User: The target is a winged helix-turn-helix transcriptional regulator from Spirochaetales, and the binder is a 63-residue minibinder.
Target sequence: MSRNTPHIVLTLKILTNLFSRKLEEGIRKEVGNPITPAQAQILSFFGRTKRVSIPQREIQKEFGIRGSTAANILRLMEKNNLISRSPRATDARQNMVTLTETSQELCKQHLAFFQEFEQTLQSDLSEEELKQFFAITEKLKKNLE
Starting binder, the first reference: SISIFGKFLLASKKGAELALTIVFYIDWKIAESDDDDDEEVKKLRKEARELAKEARKVLRENQ

This is the structural model for those sequences.
């Protein structure tokens, strides 16, 4: 075997640190007004469910099990025009939470940044190198299960 | 289970915050696809949910 083969663990640690630094810097510079971790959790729920309007009770239930702050985050997001709240058509005592155009544009900016970042990572890699990289990472994942 | 990159990312508060932003990207990237039955999409969705769960735990413990 190669006497100078680098350690996989060290290489992955170095790459993770570089990814973290470059992602954080790039989001701050390219997105302009990045989403907070709290906003990301709620916006993730809309993305994951493929819904643009969700009952407030459902959002609070999703995050109430994980913490008591979801209602406060929604209030701040509404104040900042990232969501709007309106009475539910079938029961006016319940509110629907709807993504605004502002938040949809913010999501598009993040998505575009991540897509460009991925393209940059792959820019000097051949199709064969990419195929080998993903095959190797699958083997590593299996060894860690 | 969490990927090896996820484990390294979750070693710090900043890394956990970034993980939530990465999960946000993954969730919205999957939303562009109409192929919910794709096994690779299902796997990625599961991995993203696990990463977000662990990231929230790290952030609660570091308040």
């Amino acid at each position: 075997m190669s006497r100078n083969t680098p350690h996989i663990v060290l290489t992955l640690k170095i790459l993770t640190n570089l990814f973290s630094r470059k992602l954080e810097e790039g989001i701050r510079k390219e997105v302009g007004n990045p989403i907070t971790p709290a906003q990301a959790q709620i916006l993730s729920f809309f993305g994951r469910t493929k819904r643009v309007s969700i009952p407030q009770r459902e959002i609070q239930k999703e995050f109430g099990i994980r913490g008591s702050t979801a209602a406060n985050i929604l209030r701040l997001m509404e104040k900042n025009n990232l969501i709007s709240r309106s009475p539910r058509a079938t029961d006016a005592r319940q509110n629907m939470v709807t993504l605004t155009e502002t938040s949809q544009e913010l999501c598009k900016q993040h998505l575009a940044f991540f897509q460009e970042f991925e393209q940059t990572l792959q820019s000097d890699l051949s199709e064969e190198e990419l195929k080998q990289f993903f095959a190797i990472t699958e083997k590593l994942k299996k060894n860690l299960e | 289970s969490i990927s090896i990159f996820g484990k390294f990312l979750l070693a710090s508060k900043k890394g956990a915050e970034l993980a939530l932003t990465i999960v946000f990207y993954i969730d919205w990237k999957i939303a562009e696809s109409d192929d919910d039955d794709d096994e690779e999409v299902k796997k990625l969705r599961k991995e993203a949910r696990e990463l977000a769960k662990e990231a929230r735990k790290v952030l609660r413990e570091n308040q």
Every structure and binding effect discussed here is computed; none has been measured in a laboratory. Start with Phe8, in the binder's helix 1. Characterise the binding outcome of F8D.

Advisor: Impaired binding is predicted, by a large margin, so the reference stays as it is. In the reference, binder Phe8 packs against target Leu12, Lys13 and Thr16. With Asp8 the model no longer settles on a placement it can trust, so there are no new contacts to read. A likely reason is that a small, negatively charged side chain cannot replace the broad greasy surface that Phe lays against Leu12.

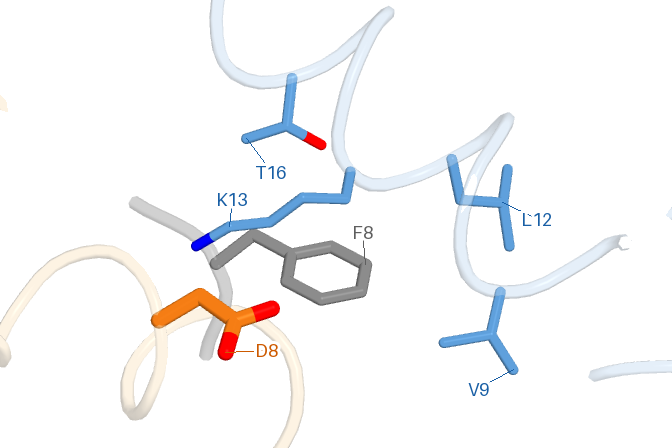
Close-up of F8D, with the old side chain in gray, the new one in orange and the target's Val9, Leu12, Lys13 and Thr16 in blue. Here and below, any dashes link polar atoms that lie close in one sampled model; the text goes by what most predictions agree on, which may be fewer bonds.

User: Now a double edit, at the end of binder helix 2 and in the loop after it. Gain, loss or no change from I30K with S33A?

Advisor: No change to speak of is predicted, and neither edit is carried forward. Binder Ile30 has only a marginal contact with target Lys50, whereas Lys30 makes a side-chain hydrogen bond to the backbone of target Arg48. In the other direction, the backbone of binder Ser33 hydrogen-bonds to target Lys50, and that bond is missing with Ala33. Binder Lys29 also loses its packing on target Leu111. One hydrogen bond gained and one lost may roughly cancel, though the pair cannot show what either edit does alone.

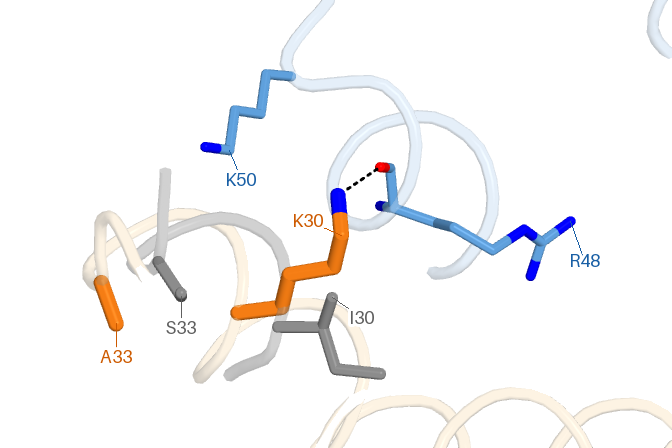
Close-up of I30K and S33A beside the target's Arg48 and Lys50.

User: Back to helix 1 of the binder, where Phe5 sits one turn before Phe8. hey, F5W: good idea or bad idea for binding?

Advisor: Neither, really; predicted binding holds steady, and Phe5 stays in the reference. Binder Phe5 packs on target Leu12 and Phe19. Trp5 keeps Phe19 but gives up Leu12. Both side chains are large and aromatic, which probably explains why the swap costs so little: the stacking surface for Phe19 is still there, and the extra bulk of Trp finds no additional partner.

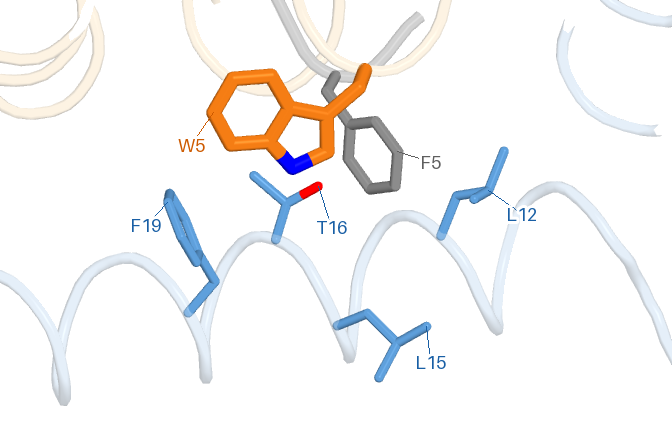
Close-up of F5W with the target's Leu12, Leu15, Thr16 and Phe19.

User: Leu20 is in the middle of binder helix 2. Summarise the binding consequence of the L20I variant for the target.

Advisor: Unaltered binding, according to the prediction, so Leu20 remains. Binder Leu20 packs on target Pro37 and Gln41; Ile20 touches both and adds target Ala40. The two side chains are equally greasy and nearly the same size, so the surface they offer the target is probably much alike, and one more small contact does not shift the result.

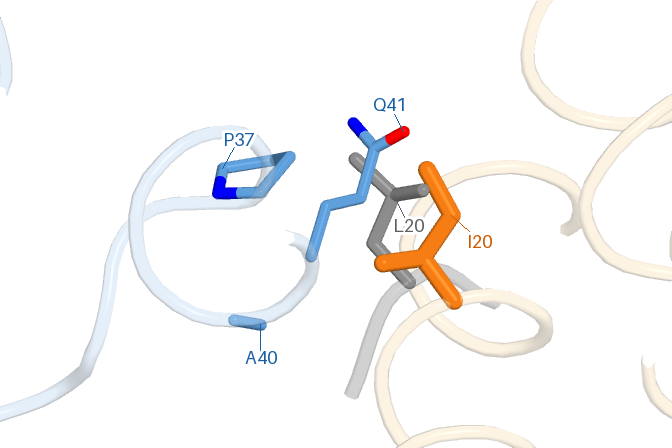
Close-up of L20I against the target's Pro37, Ala40 and Gln41.

User: Asp36 is in the loop between binder helices 2 and 3. Characterise the binding outcome of D36M.

Advisor: Improved binding is predicted, a plain gain, and D36M joins the reference. The contacts do not explain it. Binder Asp36 forms a salt bridge with target Lys50, and Met36 has no lasting contact with the target at all. Elsewhere, binder Lys29 loses its packing on target Leu111, and binder Arg49 moves out of contact with target Arg48, a neighbour of the same charge. Losing a salt bridge would ordinarily look like a cost, so this result is a reminder that a visible contact is not always a valuable one.

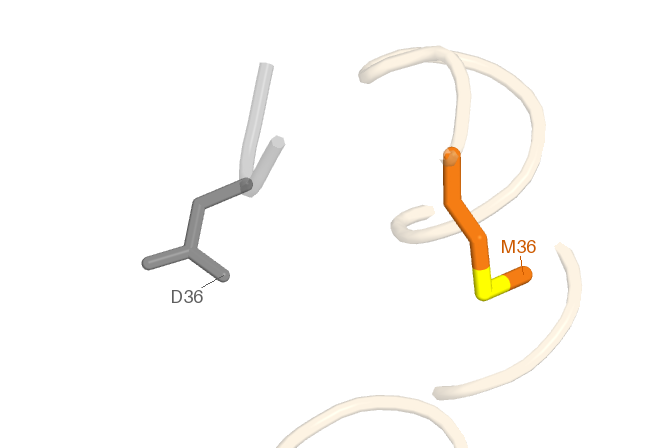
Close-up of D36M, with the old binder laid onto the new pose and no target residue near enough to be drawn.

User: With Met36 in place, look at Arg45 in binder helix 3. Gain, loss or no change from R45M?

Advisor: Loss, and a large one in the prediction; Arg45 stays. In the current reference, the side chain of binder Arg45 hydrogen-bonds to the backbone of target Arg48 and also packs against that residue. Met45 leaves the model without a dependable placement. Met is long and flexible like Arg, but it has no charged, strongly hydrogen-bonding group at its end, which is probably what the position misses.

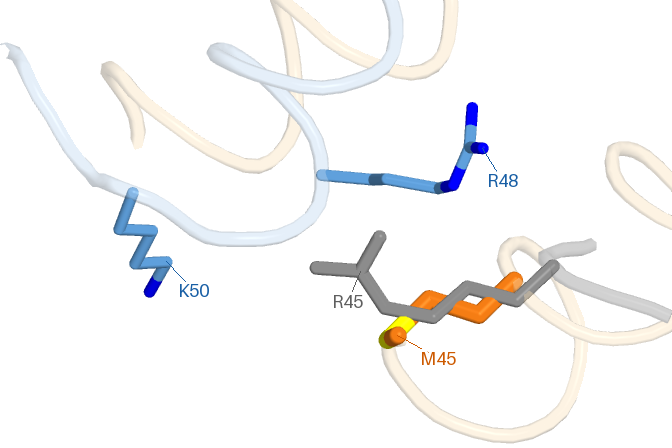
Close-up of R45M near the target's Arg48 and Lys50.

User: Phe24 is near the centre of binder helix 2. hey, F24W: good idea or bad idea for binding?

Advisor: Good idea: predicted affinity rises, a plain improvement, and F24W is carried forward alongside D36M. Binder Phe24 packs on target Ile35, Leu43, Cys107 and His110, and its backbone hydrogen-bonds to target Ser44. Trp24 keeps all four packing partners and adds Ala40, Ser44 and Leu106. Its backbone bond to Ser44 is gone, but binder Asp27 now hydrogen-bonds to that same residue, and the backbone of binder Thr21 bonds to target His110. The larger aromatic surface of Trp probably fills this pocket more completely than Phe does.

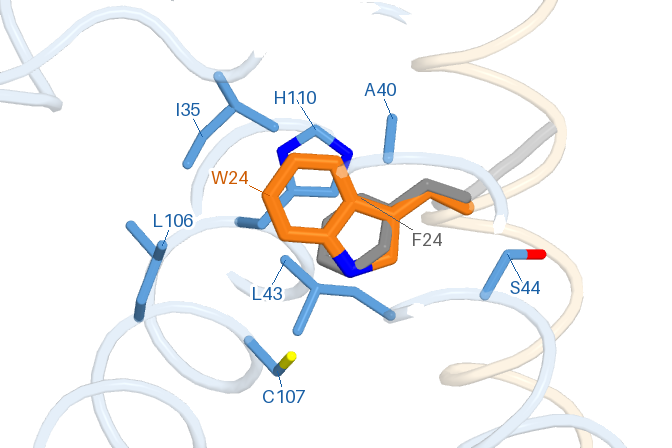
Close-up of F24W among the target's Ile35, Ala40, Leu43, Ser44, Leu106, Cys107 and His110.

User: The next variant pairs Leu9 in binder helix 1 with Lys43 in helix 3. Summarise the binding consequence of the L9S and K43L variant for the target.

Advisor: Reduced binding, by a wide margin in the prediction, so both residues are kept. The contacts in the reference are slight: binder Leu9 just reaches target Thr16 and Ser20, and binder Lys43 just reaches target Glu138. With both edits the binder has no reliable predicted placement. One edit removes a greasy side chain and the other removes a positive charge near an acidic residue, but such light contacts do not account for so large a drop, and the pair does not show which edit matters.

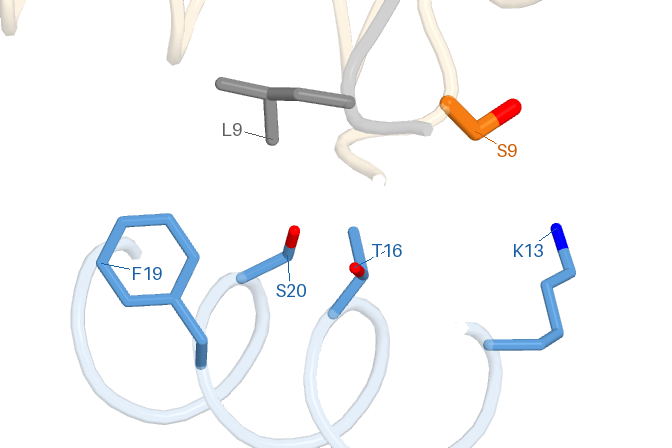
Close-up of L9S, with the variant laid onto the earlier pose near the target's Lys13, Thr16, Phe19 and Ser20.

User: Return to Leu20 in binder helix 2, this time with a charged residue. Characterise the binding outcome of L20K.

Advisor: Impaired binding is predicted, and the drop is large; Leu20 stays. In the reference it packs on target Pro37 and Gln41. Lys20 yields no placement the model can stand behind. Ile at this position leaves the prediction level, so the likely problem is putting a charged side chain where a greasy one rests against Pro37.

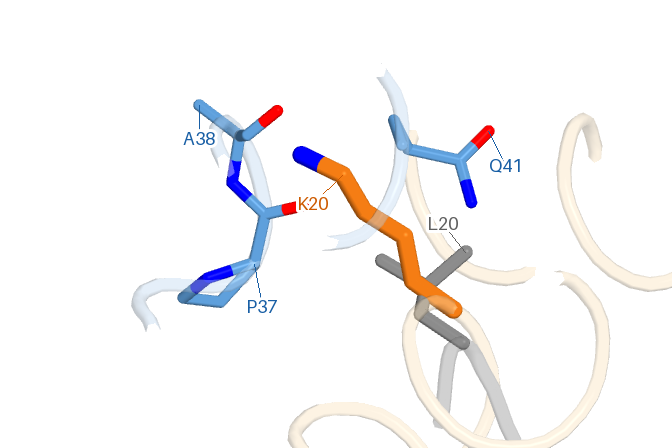
Close-up of L20K, with the variant laid onto the earlier pose by the target's Pro37, Ala38 and Gln41.

User: Ser1 is at the very start of the binder, and Ala52 is in helix 3. Gain, loss or no change from S1V with A52V?

Advisor: Loss, again a large one by prediction, and neither edit is kept. Binder Ser1 hydrogen-bonds to target Glu145, while binder Ala52 has no lasting contact with the target. The double variant gives no trustworthy pose. Val1 lacks the hydroxyl group of Ser, which may weaken the link to Glu145, but a single bond at the chain end hardly explains the size of the loss. The share due to A52V is unknown.

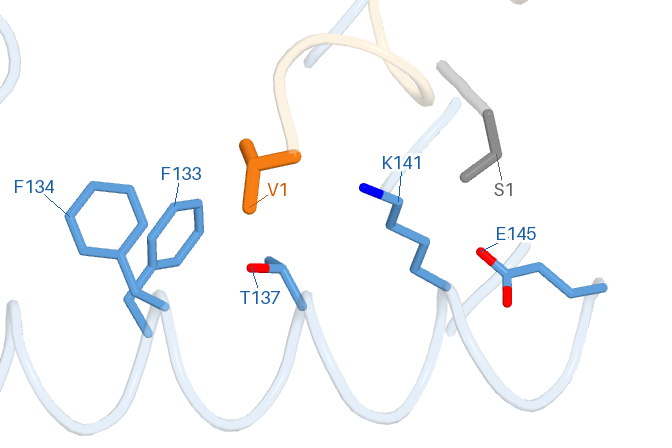
Close-up of S1V, with the variant laid onto the earlier pose near the target's Phe133, Phe134, Thr137, Lys141 and Glu145.

User: Two more positions on binder helix 2, Tyr25 and Ala31. hey, Y25N plus A31G: good idea or bad idea for binding?

Advisor: Bad idea; predicted binding drops far below the reference, which is unchanged. Binder Tyr25 packs on target Leu111 and Phe114. Asn25 keeps Phe114 and picks up His110 but loses Leu111. Binder Ala31 packs on target Gly47 and Lys50, and Gly31 scarcely reaches either. The backbone bond from binder Thr21 to target His110 disappears as well. Asn is smaller and more polar than Tyr, and Gly has no side chain to pack, so both edits probably thin the interface; their separate costs are not known.

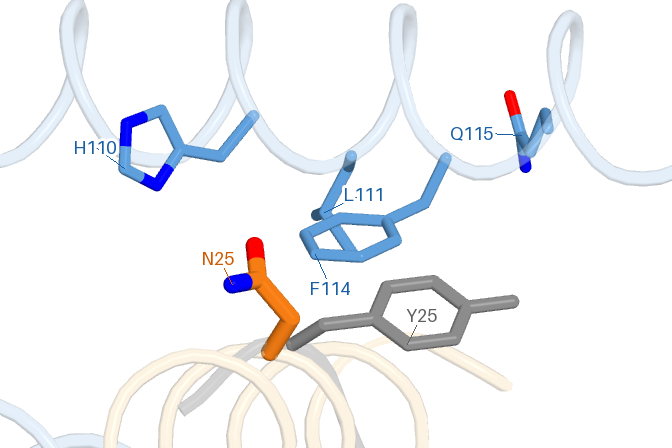
Close-up of Y25N with the target's His110, Leu111, Phe114 and Gln115.

User: Trp28 is one turn further along helix 2 from Trp24. Summarise the binding consequence of the W28I variant for the target.

Advisor: Reduced binding, with a large predicted loss, and Trp28 stays. The side chain of binder Trp28 hydrogen-bonds to the backbone of target Leu43 and packs on Phe46, Gly47, Leu99 and Cys107. Ile28 retains only Cys107. Nearby, binder Trp24 loses Ala40 and binder Glu32 loses Leu111. Ile is greasy but much smaller, and its side chain cannot form a hydrogen bond, so it probably leaves most of this site unfilled.

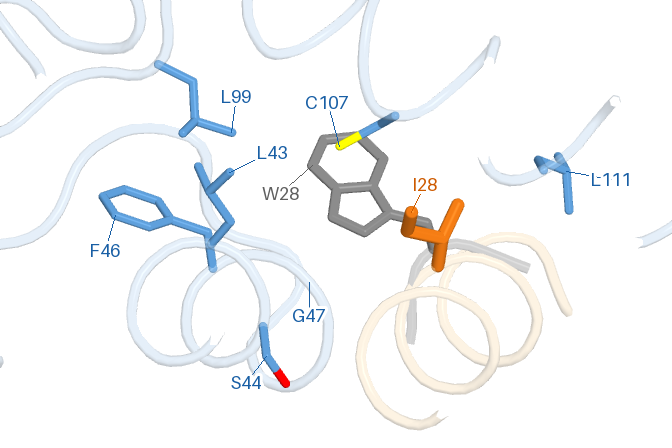
Close-up of W28I with the target's Leu43, Ser44, Phe46, Gly47, Leu99, Cys107 and Leu111.

User: Now Phe5 in helix 1 together with Asp27 in helix 2. Characterise the binding outcome of F5R with D27P.

Advisor: Impaired binding is the prediction, far below the reference, and both edits are dropped. In the reference, binder Phe5 packs on target Leu12. Binder Asp27 hydrogen-bonds to target Ser44, packs on Ser44 and Arg48, and forms a salt bridge with Arg48. The double variant has no convincing pose. Arg5 puts charge in a greasy spot, and Pro27 removes the acid that pairs with Arg48, so either could plausibly hurt; this variant cannot divide the blame.

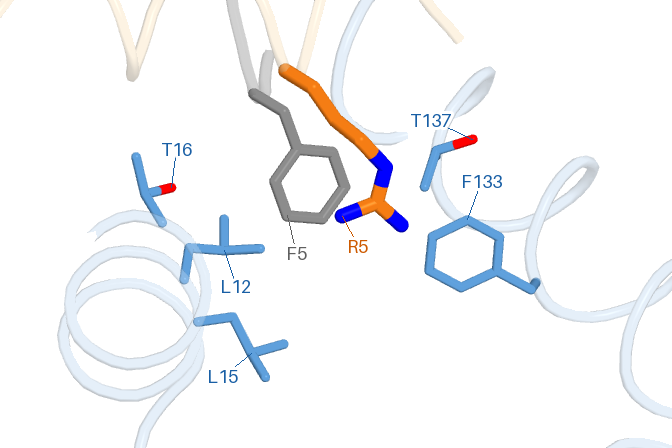
Close-up of F5R, with the variant laid onto the earlier pose near the target's Leu12, Leu15, Thr16, Phe133 and Thr137.

User: Position 20 once more, now with a polar but uncharged residue. Gain, loss or no change from L20N?

Advisor: Loss, and a large one as modelled; Leu20 is retained. Its packing on target Pro37 and Gln41 is not replaced by anything the model can place with confidence. Asn carries no charge, so charge alone cannot be the whole difficulty at this position. Polarity is the more likely common factor, since Lys and Asn both fail while Ile holds level.

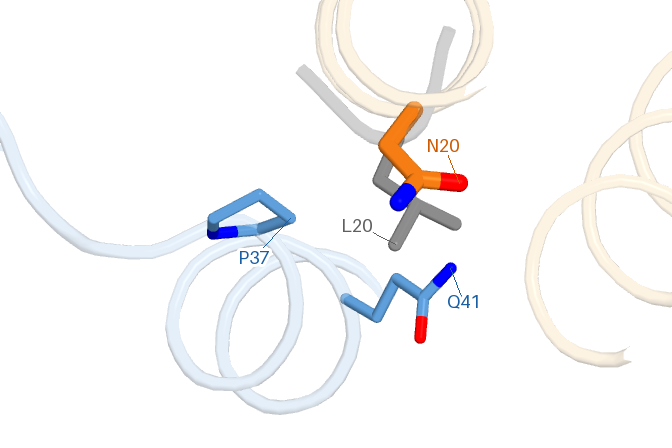
Close-up of L20N beside the target's Pro37 and Gln41.

User: Glu17 sits one turn before Leu20 on helix 2. hey, E17K with L20K: good idea or bad idea for binding?

Advisor: Bad idea; binding drops sharply in the prediction, and the reference holds. Binder Glu17 packs on target Pro37, which Leu20 also touches. With two lysines, no believable placement emerges. L20K alone already brings a large predicted loss, probably because it puts charge on a greasy contact, so this result says little about E17K, except that it does not rescue the binder.

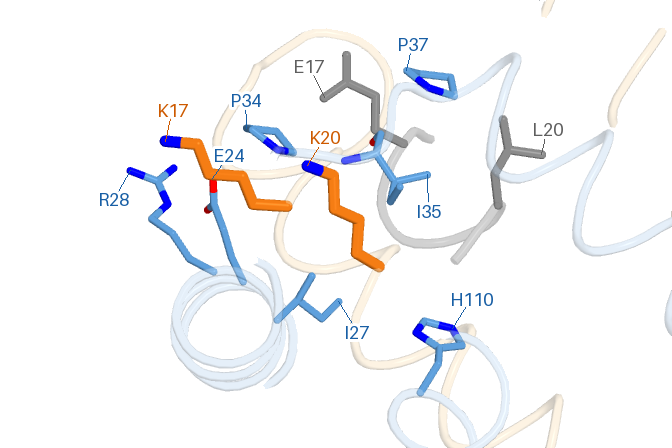
Close-up of E17K and L20K, with the variant laid onto the earlier pose near the target's Glu24, Ile27, Arg28, Pro34, Ile35, Pro37 and His110.

User: Next, two arginines near the start of the binder. Summarise the binding consequence of the S1R and F5R variant for the target.

Advisor: Reduced binding, by a large predicted margin, so Ser1 and Phe5 both remain. The reference has binder Ser1 hydrogen-bonded to target Glu145 and binder Phe5 packed on target Leu12; the variant has no pose worth reading. Arg1 could in principle suit an acidic neighbour, so the greasy-to-charged change at Phe5 is the likelier source of trouble. That remains a guess, because F5R has not been tried alone.

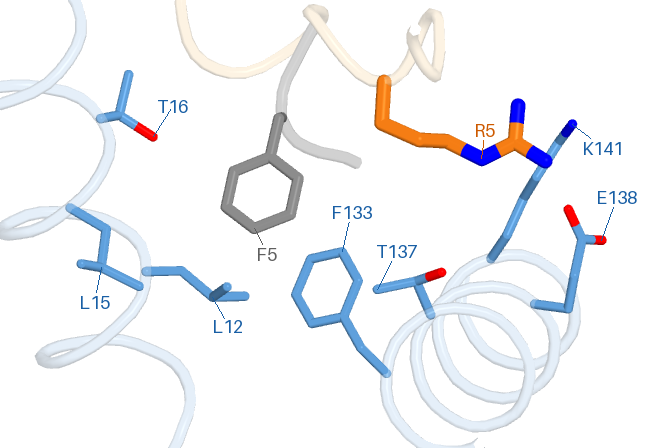
Close-up of F5R, with the variant laid onto the earlier pose near the target's Leu12, Leu15, Thr16, Phe133, Thr137, Glu138 and Lys141.

User: Ser1 and Asp27 now change together, each to a close relative. Characterise the binding outcome of S1T with D27N.

Advisor: Impaired binding is predicted, and heavily so, despite how mild the edits look; neither is kept. Binder Ser1 has its hydrogen bond to target Glu145, and binder Asp27 has its hydrogen bond to target Ser44 and its salt bridge with target Arg48. No dependable pose survives. Thr keeps the hydroxyl group of Ser, whereas Asn loses the negative charge of Asp and with it the salt bridge, so D27N is the more obvious suspect, though not a proven one.

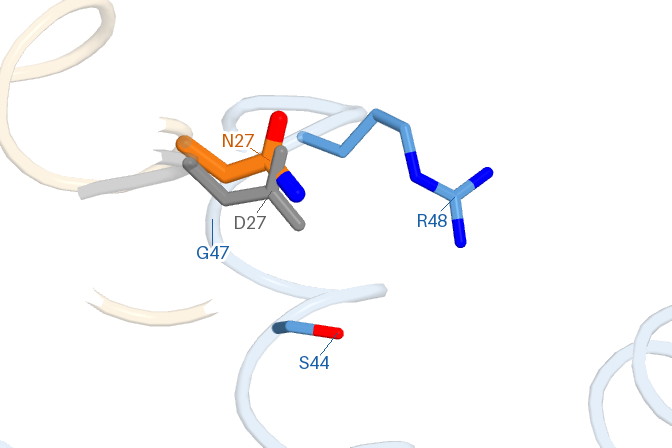
Close-up of D27N with the target's Ser44, Gly47 and Arg48.

User: Leu20 and its neighbour Thr21 on helix 2 change together. Gain, loss or no change from L20I with T21H?

Advisor: Gain, a plain one in the prediction, and both edits enter the reference. Binder Ile20 packs on target Ala40 and Gln41, giving up the Pro37 contact that Leu20 has. Binder Thr21 has only a backbone hydrogen bond to target His110; His21 hydrogen-bonds to His110 and packs on Ile27, His110 and Phe114. Binder Ile22 loses Phe19 and Leu23 in exchange. His combines an aromatic ring with polar nitrogens, which probably suits this mixed patch. L20I alone leaves the prediction level in an earlier reference, which points towards T21H, but T21H has not been tested by itself.

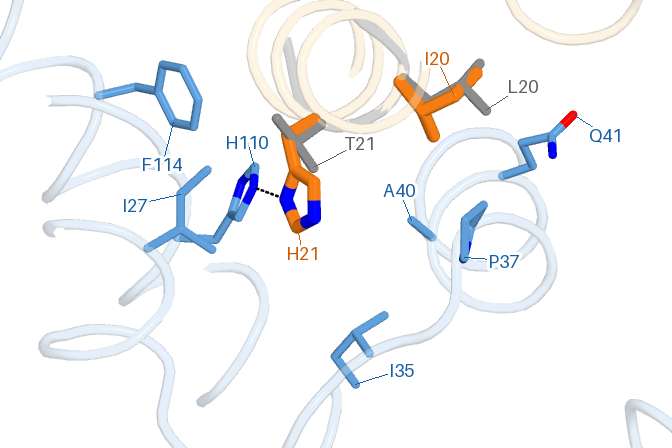
Close-up of L20I and T21H with the target's Ile27, Ile35, Pro37, Ala40, Gln41, His110 and Phe114.

User: Which design is best overall, and what does this target want from a binder?

Advisor: The best is the reference as it now stands, the start plus D36M, F24W, L20I and T21H. It is predicted to bind far better than the start, with a confidently modelled interface.
Final binder: SISIFGKFLLASKKGAELAIHIVWYIDWKIAESDDMDDEEVKKLRKEARELAKEARKVLRENQ

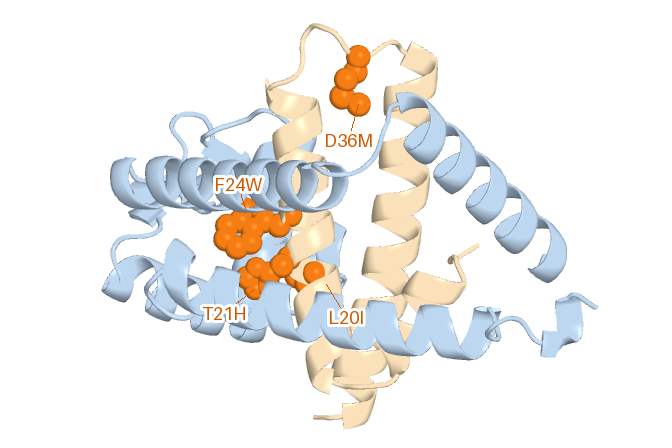
The whole final complex, target in pale blue and binder in pale orange, with the side chains that differ from the start shown as orange spheres.

The predictions favor a binder whose helix 2 carries the core of the interface. Position 24 wants a large aromatic, Trp over Phe, for the pocket around target Ile35, Leu43, Cys107 and His110. Position 28 wants Trp, which fills the neighbouring site and bonds to the backbone of Leu43; Ile is too little. Position 20 wants a greasy side chain, Leu or Ile, and neither Lys nor Asn. His at 21 looks favorable beside target His110 and Phe114, though it is seen only together with Ile20. Keeping Tyr25 and Ala31 is prudent, since they have been changed only as a pair.

On helix 1, position 8 wants Phe and rejects Asp. Position 5 accepts Phe or Trp; Arg there fails twice, each time with a second edit present.

Around target Arg48, Arg45 is worth keeping for its hydrogen bond to the backbone, and Asp27 probably for its charge, although both variants that change Asp27 also change another residue. At position 36, Met is favored over Asp even though a salt bridge is lost, for reasons the contacts do not show. Ser1, Leu9, Lys43 and Ala52 are best left alone until each is tested singly.

Above all, avoid placing polar or charged side chains on the greasy contacts, or trimming the large aromatics of helix 2.